# Designing a minibinder for an alphaproteobacterial aldolase

The target is an aldolase from Alphaproteobacteria: MACKNILHTKKDVMNEVCSFLLRKGDFRREDEASLSSFLKSVNPQRIETAHDSDGWHVLVFYEDMRHKEESAQIEMAIGAALDVWRVRRAEACGKDKLEILPDSLLSDIVHYAPTTGVELPVVAANSNCEPVGDEDGEDIVRVVRQTLEAMPQD

The starting binder: SYREYEEEQERREVEEQRRDLRRERRRLARKASAEARRLIRLAELAFEILERLRRAGRKTRRERFRFRALLRLYRSLYRKLAREIARQ

Every structure and binding outcome here comes from a computer model, and none has been measured experimentally.

## Q9R, L42F and L45V

What do one edit in the binder's first helix and two in its second do? Predicted affinity rises, and this mutant becomes the parent sequence, the best so far, on which new edits are made. The binder shifts, and its smaller V45 rests against target V118, whereas L45 met V122. Position 9 and position 42 make no lasting contact before or after, so the resettled fit may matter, though no edit can be credited alone.

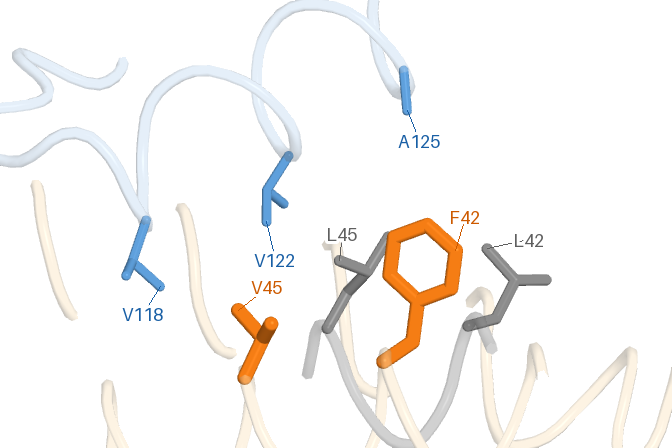
Binder edits L45V and L42F near target V118, V122 and A125, with old side chains gray, new ones orange and target residues blue. Each close-up shows one of several predicted models, with close polar atoms joined by dashes; the description keeps to bonds found in a majority of the models.

## Y2R, A34P and R62A

How does the binder take these edits, one in each helix? It is a far poorer predicted binder, so the parent sequence stays. R2 trades tyrosine's packing on target E16 and V17 for polar bonds to S41 and D64. A62 still touches target L148 but loses arginine's hydrogen bonds to the L148 and E149 backbone. P34 lies off the interface, though proline may disturb its helix.

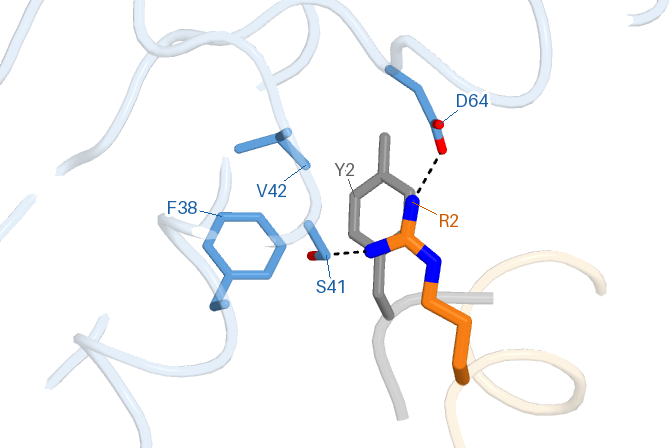
Y2R with target S41 and D64, the old binder overlaid on the new pose.

## R3E, F42N and R72A

What follows from replacing two arginines and a phenylalanine? This mutant is a better predicted binder and becomes the parent sequence. E3 removes a positive charge near target R66, plausibly easing repulsion, and N42 gains contact with target V122. In the third helix, A72 keeps touching target Y112 while giving up a hydrogen bond to H111, which appears dispensable in this combination.

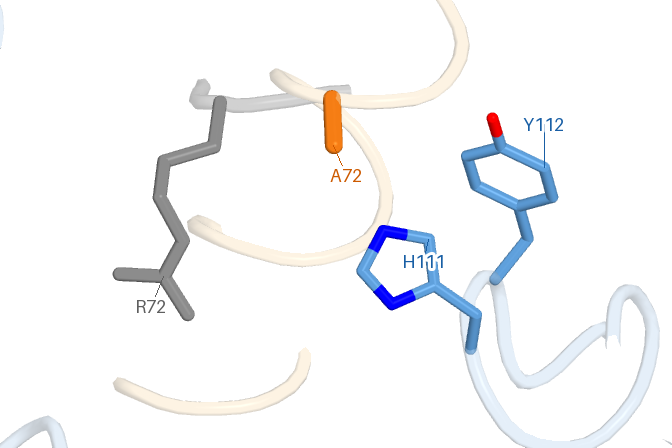
R72A with target H111 and Y112, the old binder overlaid on the new pose.

## Y5D, R62M and F65L

Can aspartate, methionine and leucine serve here? Predicted affinity falls sharply, with no reliable placement of the binder, and the edits are dropped. Y5 had no stable contact, but R62 lay against target L148, and F65 nestled among target S71, I74, E75, I78, A113 and L148. Leucine may underfill that largely hydrophobic pocket, although the other edits could share the blame.

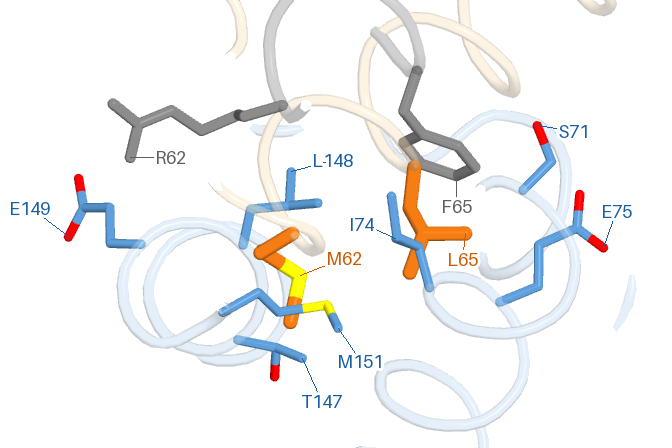
F65L and R62M near target I74, E75 and L148, overlaid on the earlier pose.

## R68Y

What does a lone tyrosine substitution in the third helix do? Predicted affinity rises, making this the new parent sequence. Arginine bonded to target H67, S71 and E70. Tyrosine keeps the packing on H67 and reaches target E16, adding a hydrogen bond, while binder L50 and L73 gain contacts with target M14 and V123. An aromatic ring and the fit it brings seem to outweigh the lost salt bridge.

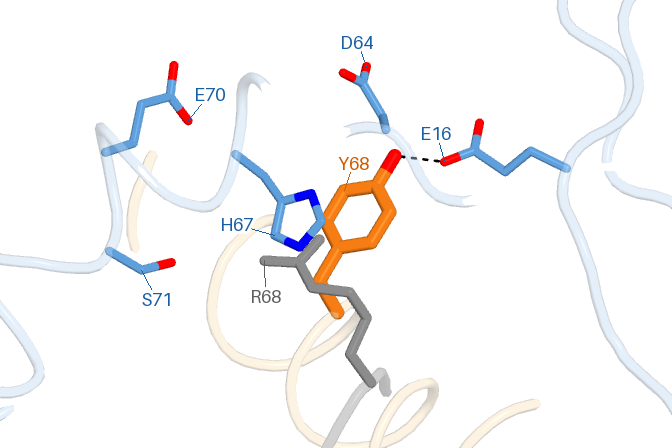
R68Y among target E16, H67, E70 and S71.

## V45L, E51D and T60V

Do three modest changes of shape matter? The mutant is a much poorer predicted binder and is set aside. Position 45 meets target V122 either way, and D51 loses only a faint contact with target M14. In the loop, V60 lacks the hydroxyl that bonded to target Q153. The binder also shifts, separating its L50 from target M14, so the cost may be spread across the interface.

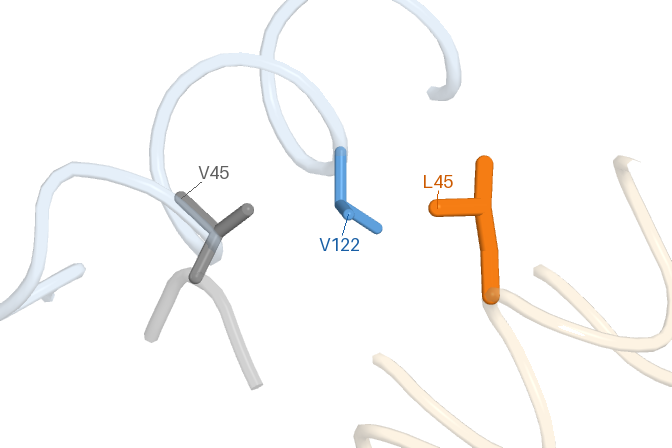
V45L beside target V122, the old binder overlaid on the new pose.

## E51P, R62M, F65M and Y74Q

What about a proline, two methionines and a glutamine? Predicted affinity falls steeply, and the parent sequence stands. The model finds no convincing bound arrangement. Proline may bend the second helix, and the other edits remove R62's bond to target L148, F65's ring in the pocket and Y74's packing on target V13. Any of these could contribute.

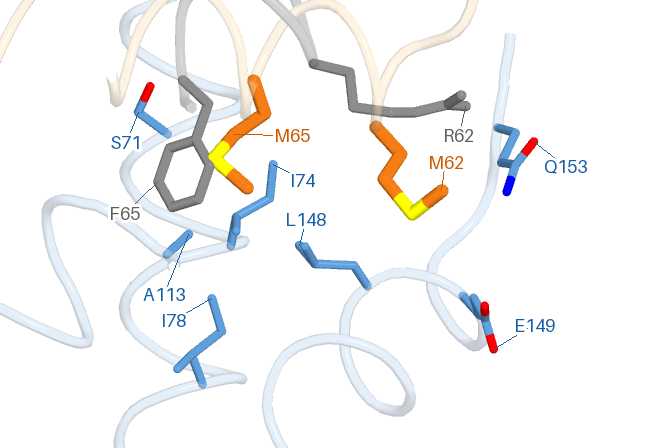
F65M and R62M near target I74, I78, L148 and E149.

## R62A

What does this edit do alone? It gives a poorer predicted binder and is not kept. Alanine still touches target L148 but loses the hydrogen bond to its backbone and the packing on E149. Arginine's reach and hydrogen-bonding tip probably help secure this edge of the interface.

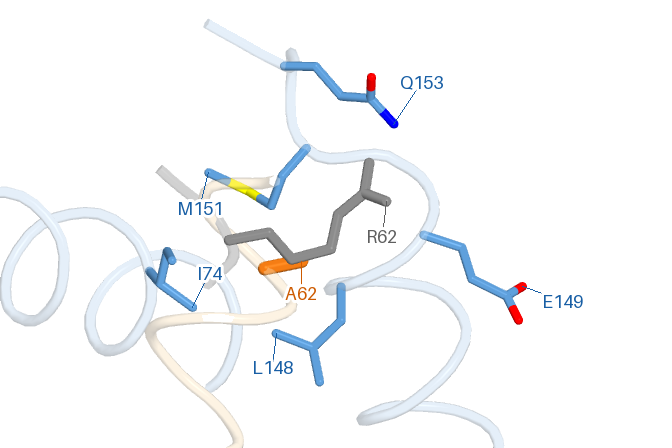
R62A beside target L148 and E149.

## R54E, R62N, R64L and L73H

How does the binder fare with three arginines and a leucine replaced? Predicted affinity falls a long way, leaving no dependable pose, and the parent sequence remains. R54 touched target L7, and R62 held target L148. Leucine cannot form R64's salt bridges to target E70 and D154, and polar histidine may suit L73's site among target Y112, V122, V123 and N126 poorly. Their separate costs are unknown.

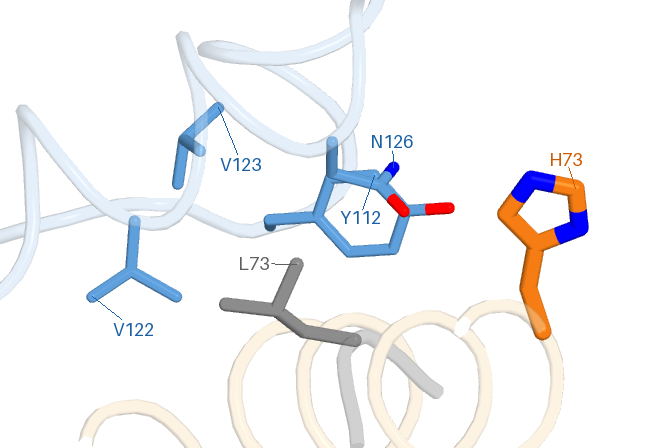
L73H among target Y112, V122, V123 and N126, overlaid on the earlier pose.

## T60H, A72V, L73Y and K80T

Is there room for larger residues at 60, 72 and 73, with a shorter one at 80? This is a far poorer predicted binder, which the model cannot place with confidence, and it is discarded. T60 bonded to target Q153, and K80 only grazed target N126. A72 and L73 both lay against target Y112, so enlarging them together may crowd that surface.

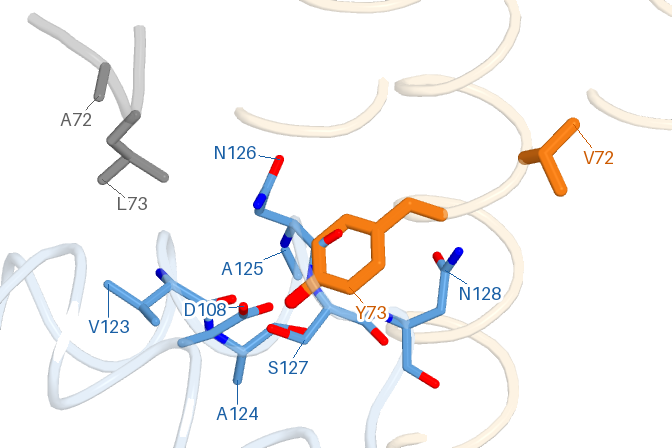
L73Y and A72V near target V123 and N126, overlaid on the earlier pose.

## F47M, R58Q and R66F

What happens when one ring is removed, another added and a loop arginine neutralized? Predicted affinity falls heavily, no credible pose emerges, and the parent sequence is retained. F47 rested on target M14, and R58 brushed target E16. Binder R66 bonded to target A113, T115 and E119, a polar network phenylalanine cannot reproduce, making it a likely but unproven cause.

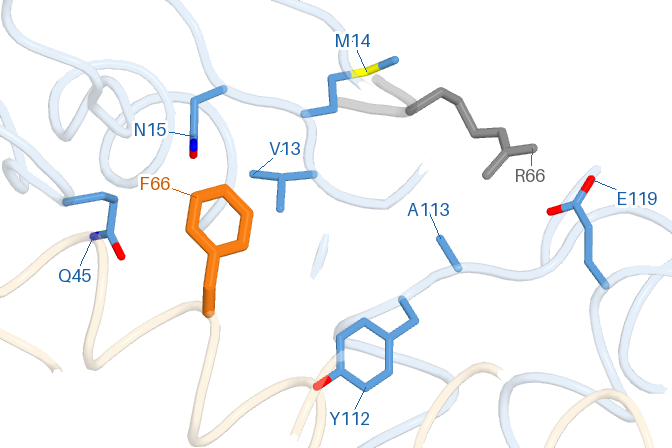
R66F near target Y112, A113 and E119, overlaid on the earlier pose.

## E16R, R38E and Y74L

What comes of two charge reversals and a smaller hydrophobic residue? Predicted affinity falls, so none is carried forward. Binder position 16 stays off the interface, and E38 loses a marginal contact with target A125. L74 no longer reaches target V13, and binder L50 and L71 leave target M14, suggesting a looser hold on that loop.

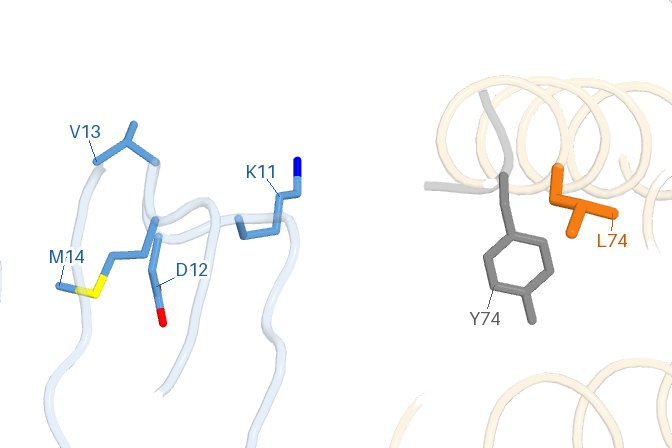
Y74L near target V13 and M14.

## A46V

Does extra bulk in the second helix matter here? Predicted affinity is essentially unchanged, and the parent sequence keeps alanine. Both side chains only skim target V122, and small gains and losses elsewhere may cancel.

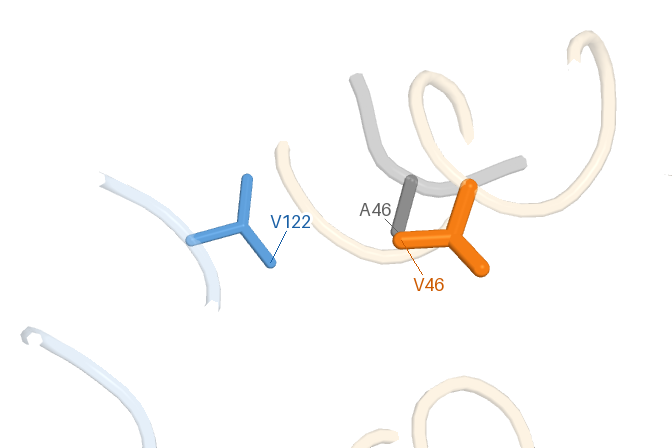
A46V beside target V122.

## Y2R, E10K, A32G and I49A

What if the first helix grows more positive while two other residues shrink? The result is a better predicted binder and the next parent sequence. Where their predecessors made no stable contact, R2 meets target S19 and K10 meets V17. Binder Y5 and E6 also settle onto the target's strands. G32 stays clear of the target, and A49 retains only slight contact with target E119. The first helix's broader footprint may explain the gain, and Y2R is evidently not harmful in every setting.

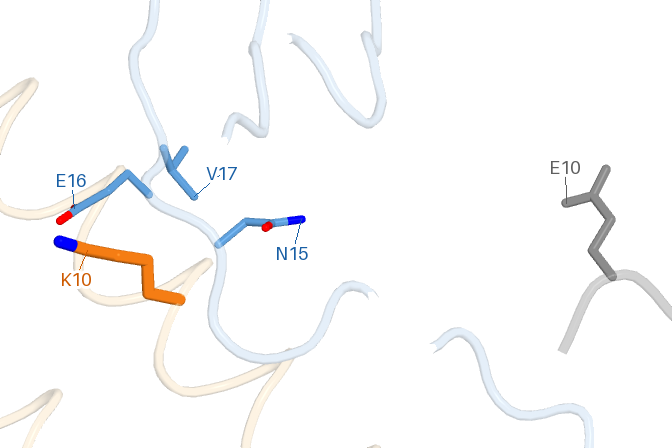
E10K near target E16 and V17, the old binder overlaid on the new pose.

## R9Q, N42L and A49I

Does restoring three starting residues make a difference? Predicted affinity holds about level, and the parent sequence stays. Q9 still touches target L59, losing both a salt bridge to E48 and an unfavorable approach to R46, which may offset each other. L42 adds target A125 to its contact with V122, and I49 regains packing on target E119, without a net benefit.

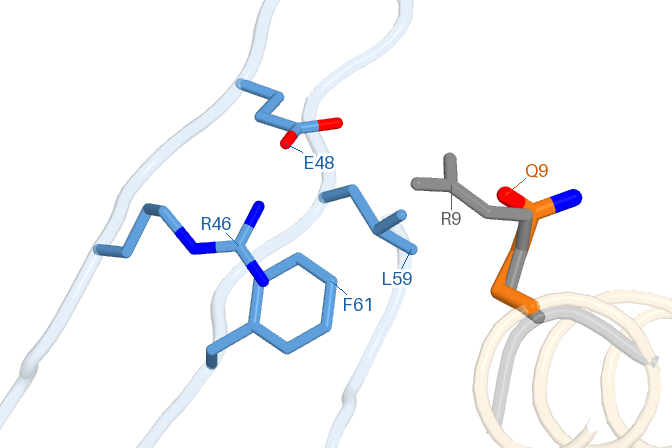
R9Q among target R46, E48 and L59.

## E24A, R75M and L81N

What do these edits to the outer helices do? Predicted affinity falls markedly, and they are not adopted. A24 loses a light contact with target I6, and position 81 remains out of contact. M75 exchanges a salt bridge to target D12 for packing on F61. The binder shifts and its R2, Y5 and E6 lose strand contacts, so the lost salt bridge may have helped position it.

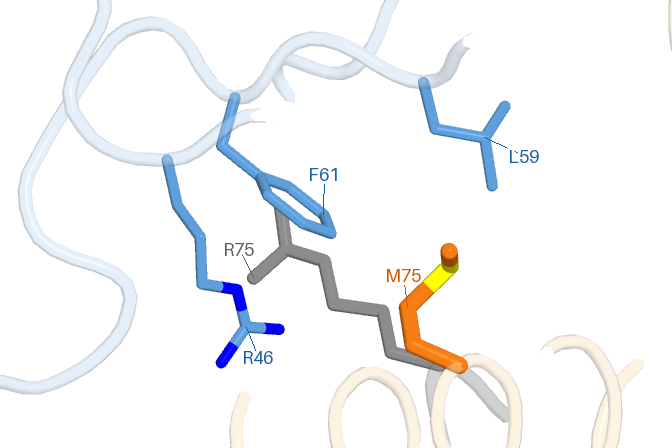
R75M near target F61, the old binder overlaid on the new pose.

## What this target wants from a binder

The best design carries Y2R, R3E, Q9R, E10K, A32G, L42N, L45V, I49A, R68Y and R72A. It is a far better predicted binder than the start, with a confidently modelled interface: SREEYEEERKRREVEEQRRDLRRERRRLARKGSAEARRLIRNAEVAFEALERLRRAGRKTRRERFRFYALLALYRSLYRKLAREIARQ

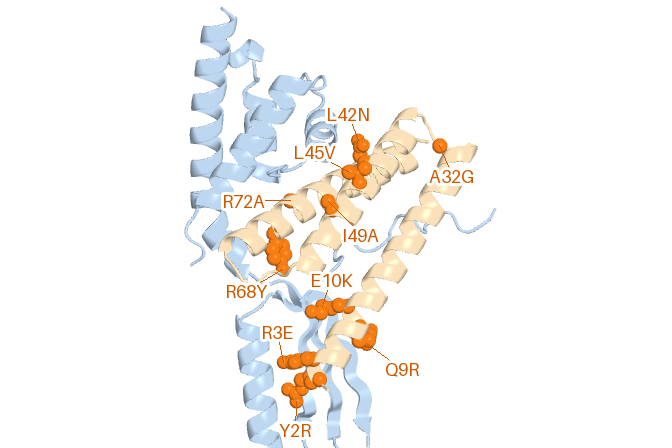
The final complex, with the target pale blue, the binder pale orange and side chains that differ from the start as orange spheres.

The predictions favor a third helix with aromatic F65 in the pocket by target I74, I78 and L148, tyrosine at 68 against target H67, and small A72 and aliphatic L73 against target Y112. Around these they favor arginines: binder R62 at target L148 and E149, R64 at E70, R66 at T115 and E119, and R75 at D12. Only positions 62 and 68 among these are tested alone, so the rest is inferred from contacts and grouped edits.

The favored design also covers target V13 and M14 with binder F47, L50 and Y74, and lays its first helix along target V17 to S19 and L59. Binder positions 9, 42, 46 and 49 appear more tolerant. The predictions argue against shortening R62 and, less directly, against removing F65's ring, enlarging positions 72 and 73, putting proline in the second helix, or replacing interface arginines that form salt bridges with hydrophobic residues, R68Y being the exception.